Nanobody replacements against NirD

The target was NirD, the small subunit of nitrite reductase.

Target sequence: MLLTLEKNETITWHLACRAEDVPEDGGACALIEGRQVAVFNFTRRGEWYATDNQCPHRQQMALSRGMIGSQGGEPKVACPFHKKTFSLQSGKCLSDKGYEIATYEVRVEDGLVYVAL

Starting nanobody: EVQLLESGGGEVQPGGSLRLSCAASGFPISDYVMSWYRQAPGKQREWVSTITDGGKTLYAESVKGRFTISRDNAKNTLYLQMSSLRAEDTAVYYCAALMSLGGGGQFGLYWGQGTLVTVKP

Co-folded model of the target and the binder:
Amino acid sequence: MLLTLEKNETITWHLACRAEDVPEDGGACALIEGRQVAVFNFTRRGEWYATDNQCPHRQQMALSRGMIGSQGGEPKVACPFHKKTFSLQSGKCLSDKGYEIATYEVRVEDGLVYVAL
Amino acid sequence: EVQLLESGGGEVQPGGSLRLSCAASGFPISDYVMSWYRQAPGKQREWVSTITDGGKTLYAESVKGRFTISRDNAKNTLYLQMSSLRAEDTAVYYCAALMSLGGGGQFGLYWGQGTLVTVKP
Repeated sequence: MLLTLEKNETITWHLACRAEDVPEDGGACALIEGRQVAVFNFTRRGEWYATDNQCPHRQQMALSRGMIGSQGGEPKVACPFHKKTFSLQSGKCLSDKGYEIATYEVRVEDGLVYVAL
Repeated sequence: EVQLLESGGGEVQPGGSLRLSCAASGFPISDYVMSWYRQAPGKQREWVSTITDGGKTLYAESVKGRFTISRDNAKNTLYLQMSSLRAEDTAVYYCAALMSLGGGGQFGLYWGQGTLVTVKP
């Protein structure tokens, strides 16, 4: 456990947004060093997730505007254009095996959302 | 037009003090999350301190007890009081504001140009 904690201490956390600016059970986009990162607020579960904002289907910068939900405990987001649906835990497309997205660790402290990139 | 102008950097001996200023224009700093970041040569930019729009102050572990963030809303100026300076505090220091982009749902940091702090070995 100590070795895992030492490796995690090198992770760089970036301020993304205020928690209050992410809609309840919804998402927002943060621009971090030129990258669009989608952040999701699963309010009723007390959980937060982050991914690339780009949907890989047609390269739309749209996932932060997607509908979030869960099935069997697995959190997911559906891209608003063609409904490609991605696991927010694994990043894999649940509706089409040919796609995946990057996911990132999220920390919320003092009303501020941070993302590890 | 939004503008952040840092000043107050310079050379200082270990154990010394400096006060950095960030004069803001185009927006009232009292309404925004304001931060200081720093970048040492050859290293990634790292977070130093934040003052929230509600006035709460936050600090990186490496600067707690030595640095104090504050603001003067009447002068629209953000400050970083640095004390007990060490060689590892040598960096370019940047003021940053967390800003909404357009009609909502998108956010990003607006950066100043930086001021150099050098702590002599």

The site lay mainly on strands, around target residues 12–18, 27–31 and 109–114. Numbering is sequential along each chain, without an antibody scheme, and residues not marked as the target's belong to the nanobody. All structures and outcomes were computed rather than measured.

Initially, CDR3 made backbone hydrogen bonds with target C29 and L31, while L98 rested against target L15 and C17. In CDR2, D53 and K56 formed salt bridges with target R18 and D110, respectively.

Mutant 1. L98->E + G105->M + Q106->V was predicted to be very harmful relative to the starting design. No reliable pose emerged. The glutamate may have put an unpaired charge against hydrophobic target L15 and C17, although the two replacements beside target C29 could also have contributed.

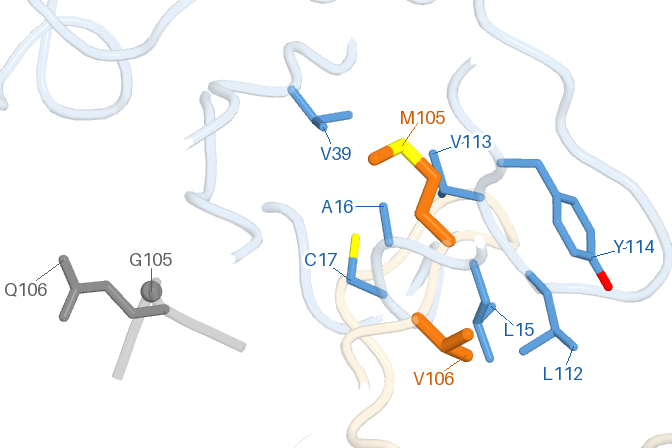
G105->M + Q106->V overlaid on the earlier pose, with old side chains gray, new ones orange, and target residues including L15, C17 and Y114 blue. Here and below, any dashes link polar atoms that lie close in one sampled model; some don't hold up in repeat predictions, and the text doesn't count them.

Mutant 2. The calculation disfavored Y32->H + T52->S + D53->E + Q106->E. E53 kept the salt bridge to target R18, but E106 only grazed target C29, where glutamine had packed, and K56 lost its bridge to target D110. New contacts with target L15 and E33 apparently did not compensate.

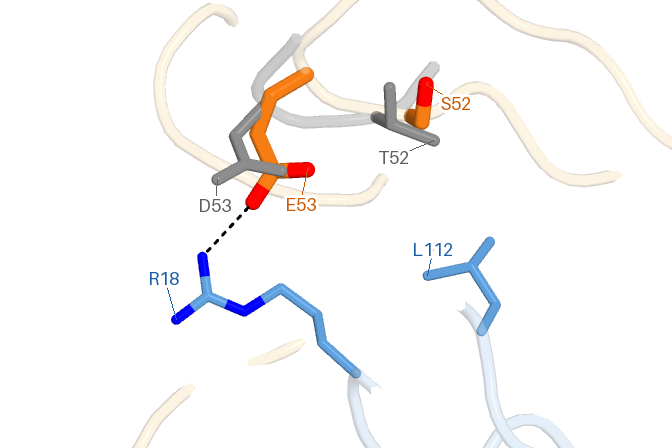
D53->E + T52->S with target R18 and L112.

Mutant 3. D31->T + V33->D was expected to reduce affinity sharply. In CDR1, D31 had lacked a steady partner, whereas V33 had lain against target R18 and L112. The mutant could not be placed reliably, so its contacts offered no explanation.

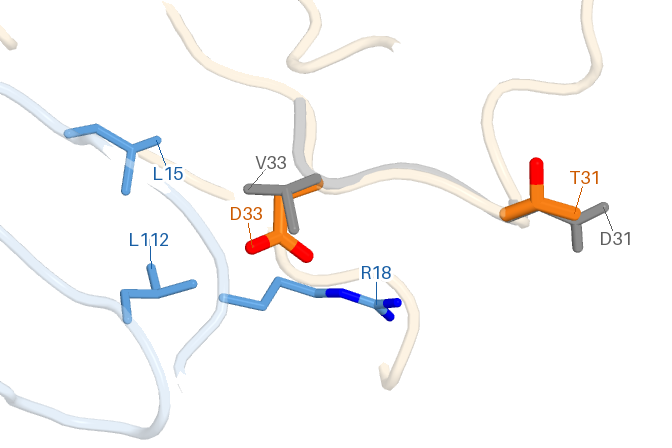
V33->D + D31->T overlaid on the earlier pose, with target L15, R18 and L112.

Mutant 4. D31->T + L58->N was predicted to be helpful and became the best design so far. L58 had only brushed target D110, L112 and Y114, whereas N58 hydrogen-bonded to target E109, suggesting that an amide suited this acidic edge. T31 lightly touched target R18. In the framework, Y37 engaged target H14 and L15 and R45 paired with target E33, although K56 lost its salt bridge.

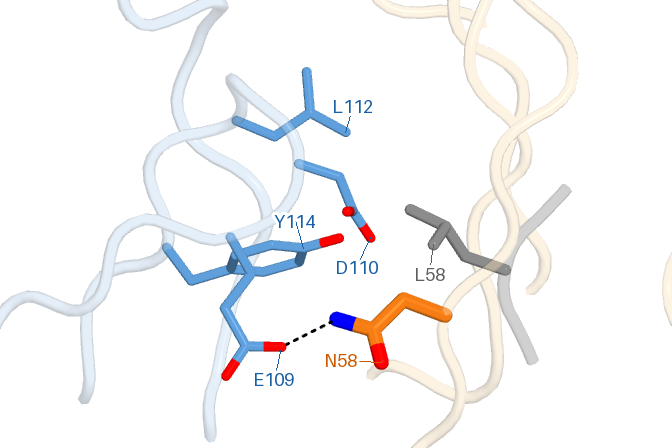
L58->N with target E109, D110, L112 and Y114.

Mutant 5. T52->H + Q106->W + F107->M was predicted to destabilize the complex greatly, leaving no dependable pose. T52 had packed against target L112, and F107 against target C17, D21 and A28. Losing that flat ring was a plausible cause, as was crowding by the two larger side chains.

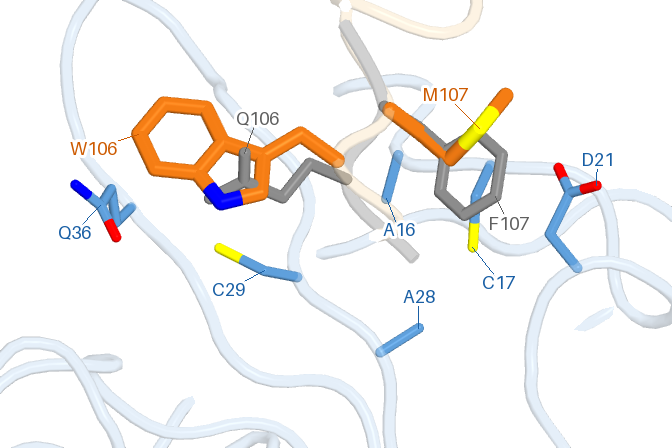
F107->M + Q106->W with target C17, D21, A28, C29 and Q36.

Mutant 6. Y32->H + T52->S + D53->E + N58->L was strongly disfavored. The restored leucine lay against target E109 and Y114 but could not supply the hydrogen bond. Positions 32 and 52 lost touch with target R18 and L112, while E53 preserved its salt bridge. Several small losses may have added up.

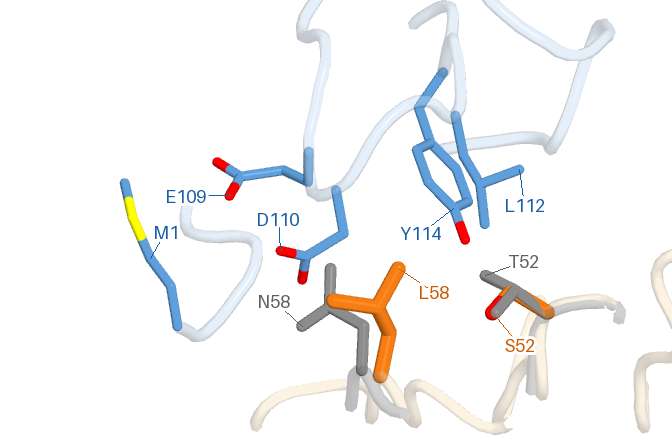
N58->L + T52->S with target E109, D110, L112 and Y114.

Mutant 7. T52->S + G105->F + Q106->F was expected to enhance affinity over mutant 4, and all three replacements were carried forward. F105 kept the backbone hydrogen bond to target C29 and added packing against target P23 and A28. F106 covered target C29, L31 and Q36, where glutamine had made only glancing contacts. The rings probably buried more nonpolar surface, while S52 loosened contact with target L112.

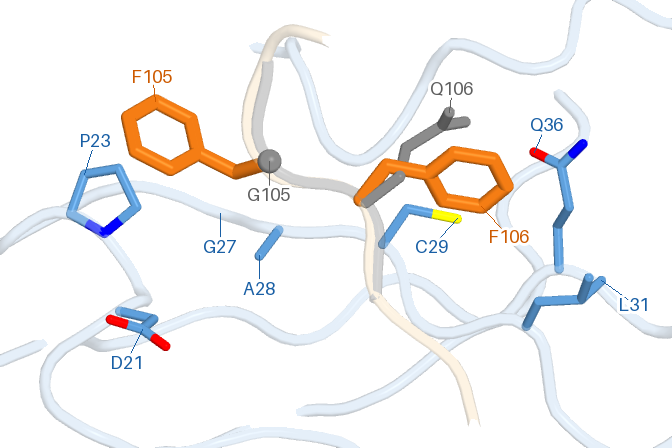
G105->F + Q106->F with target P23, A28, C29, L31 and Q36.

Mutant 8. For S35->R + D53->L + N58->I, the prediction was severe destabilization. The binding mode was unresolved. Nonpolar side chains at 53 and 58 could maintain neither the salt bridge to target R18 nor the hydrogen bond to target E109, and arginine may have crowded target L15.

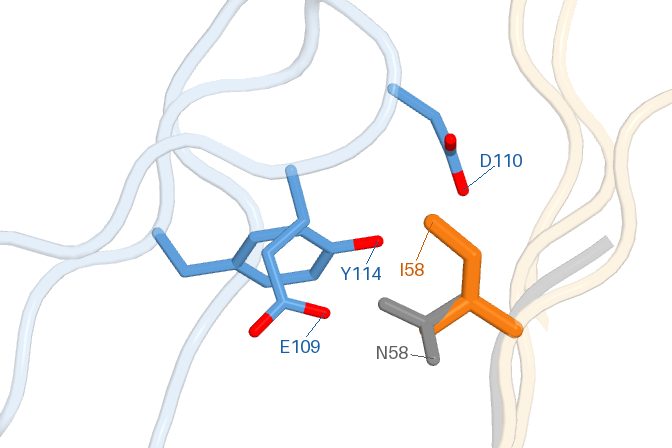
N58->I overlaid on the earlier pose, with target E109, D110 and Y114.

Mutant 9. T50->Q + K56->S + F105->I + L109->A was predicted to be very harmful. It altered a hydrogen-bond partner of target Y114, packing partners of target D110, P23 and A28, and a light contact with target L15 and L31. No trustworthy pose resulted, and no single cause could be assigned.

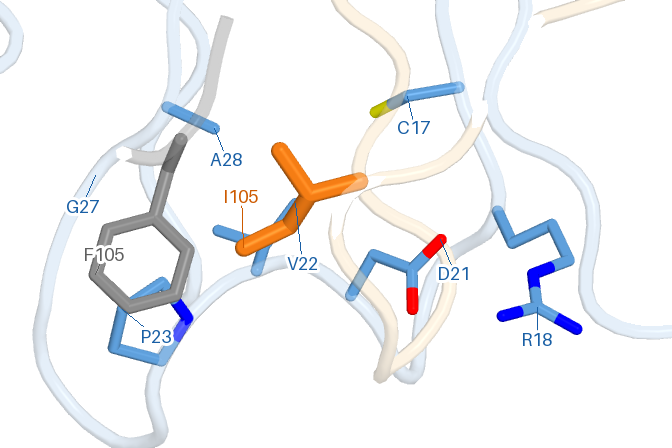
F105->I overlaid on the earlier pose, with target D21, P23 and A28.

Mutant 10. The calculation heavily disfavored S35->Y + S52->G + F105->H + G108->M and settled on no clear pose. Polar histidine may have suited target P23 and A28 less well than phenylalanine. Alternatively, the larger residues at 35 and 108 may have lacked room beside target L15 and L31.

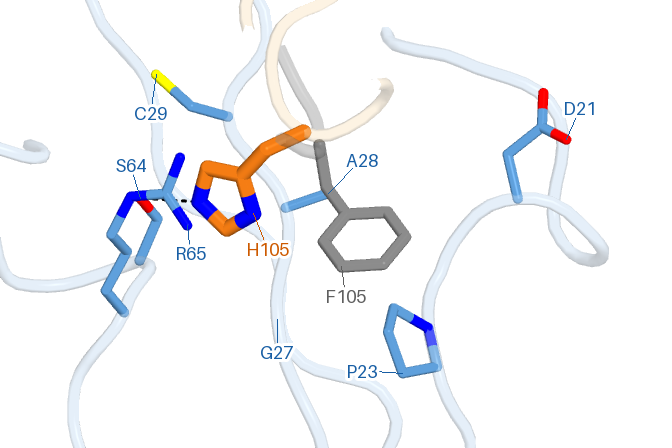
F105->H with target D21, P23, A28 and C29.

Mutant 11. P28->T + Y32->H + V33->D + S35->A was predicted to stabilize the complex and succeeded mutant 7 as the best design so far. D33 retained valine's packing against target R18 and L112 and added a salt bridge to that arginine, a plausible source of the gain. H32 and A35 made only light contacts, and T28 made no steady one. Because V33->D had also appeared in the strongly disfavored mutant 3, its effect seemed to depend on the surrounding sequence.

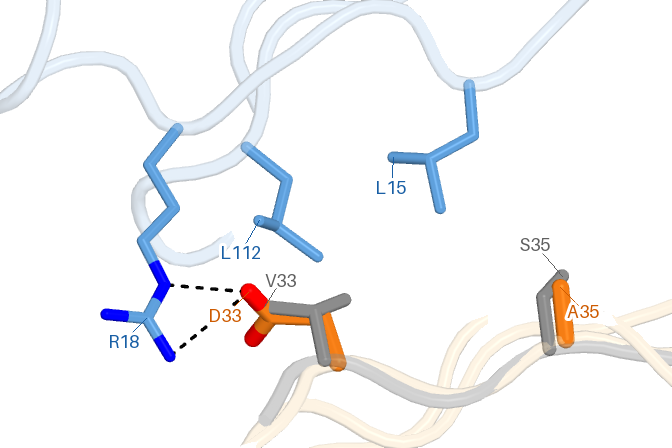
V33->D + S35->A with target L15, R18 and L112.

Mutant 12. N58->H + F106->W + F107->W was expected to reduce affinity. H58 traded the hydrogen bond to target E109 for bonds to target D110 and Y114, with added packing. W106 lost packing against target L31 and W107 against target A28, although the backbone bonds at 107 survived. The larger rings may have fitted less closely.

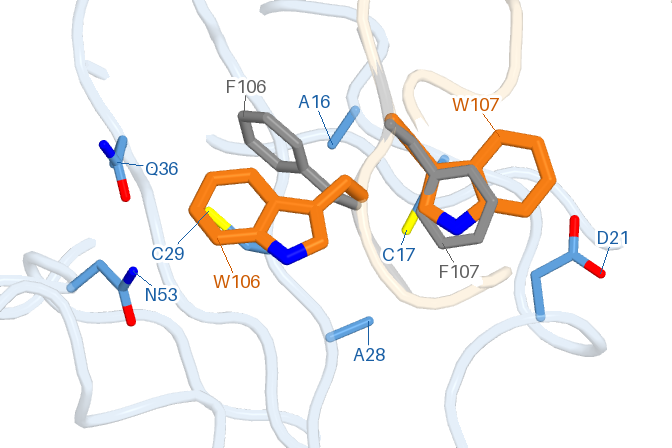
F107->W + F106->W with target C17, D21, A28, C29 and Q36.

Mutant 13. H32->E + L98->F + F106->M was strongly disfavored, and its placement was uncertain. Phenylalanine may have been too bulky against target L15 and C17, or methionine a poor substitute for the ring over target C29, L31 and Q36. H32 had only skimmed target R18.

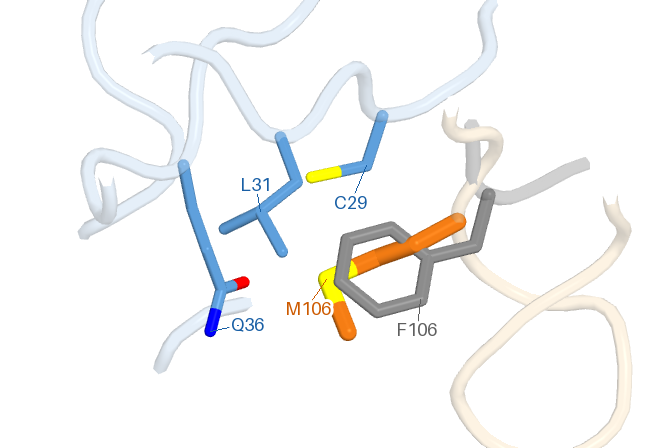
F106->M with target C29, L31 and Q36.

Mutant 14. A large loss of affinity was predicted for L98->D + F107->I. The nanobody adopted a different pose, in which D98 formed a salt bridge and I107 a backbone hydrogen bond with target R44. Both original residues had packed against target C17, suggesting that this hydrophobic pair helped anchor CDR3.

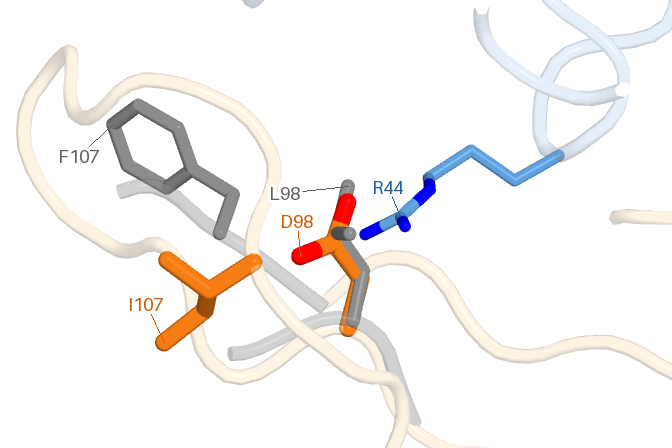
F107->I + L98->D with target R44, the old binder superimposed on the new pose.

Mutant 15. H32->Y + F105->M was predicted to be highly harmful and yielded no convincing pose. Tyrosine at 32 had been tolerated in earlier designs, which pointed to the loss of the ring against target P23 and A28, although the two replacements were not tested separately.

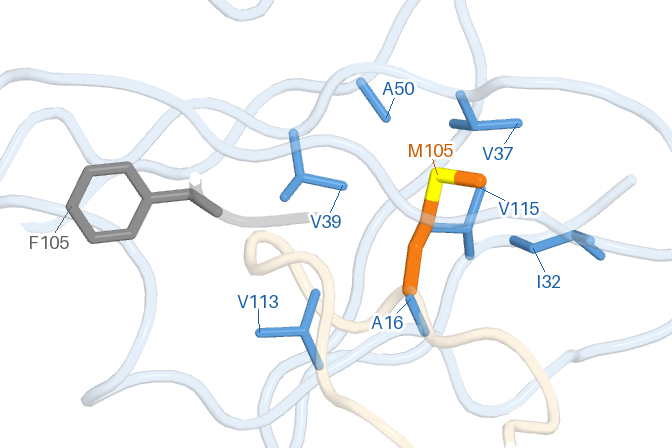
F105->M overlaid on the earlier pose, with target A16, I32, V37 and V39.

Mutant 16. T31->Y + A35->R + N58->V + L98->Y was predicted to destabilize the complex substantially. R35 hydrogen-bonded to the backbone of target L15, and Y98 to target R18 and D21. However, the pose shifted, and positions 31, 37 and 58 lost their hydrogen bonds to target R18, L15 and E109, respectively. The added bulk may have made new contacts at the expense of the existing fit.

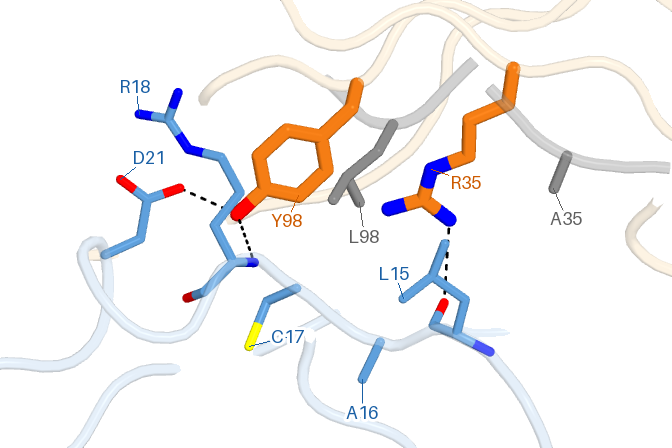
L98->Y + A35->R with target L15, C17, R18 and D21.

Mutant 11 was the best overall, strongly favored over the start and with a confidently predicted interface. It carried P28->T + D31->T + Y32->H + V33->D + S35->A + T52->S + L58->N + G105->F + Q106->F.

Final sequence: EVQLLESGGGEVQPGGSLRLSCAASGFTISTHDMAWYRQAPGKQREWVSTISDGGKTNYAESVKGRFTISRDNAKNTLYLQMSSLRAEDTAVYYCAALMSLGGGFFFGLYWGQGTLVTVKP

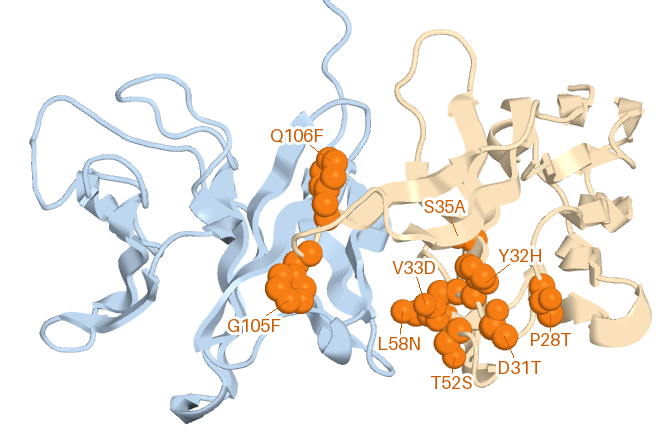
The whole final complex, with the target pale blue, the binder pale orange and side chains differing from the start as orange spheres.

The predictions favored a hydrophobic CDR3, with leucine at 98 against target L15 and C17, phenylalanines at 105–107 across the patch around target P23, A28 and L31, and backbone hydrogen bonds to target C29 and L31. Beside it they favored polar partners: aspartates at 33 and 53 for target R18, asparagine at 58 for target E109, and threonine at 50 for target Y114. Framework Y37, R45 and W47 extended the interface.

Disfavored mutants included those with a charge or an aromatic ring at 98, bulk at 35, a nonpolar replacement for N58, or substitutes for the three phenylalanines. Because replacements always came in groups, these preferences remained inferences about combinations.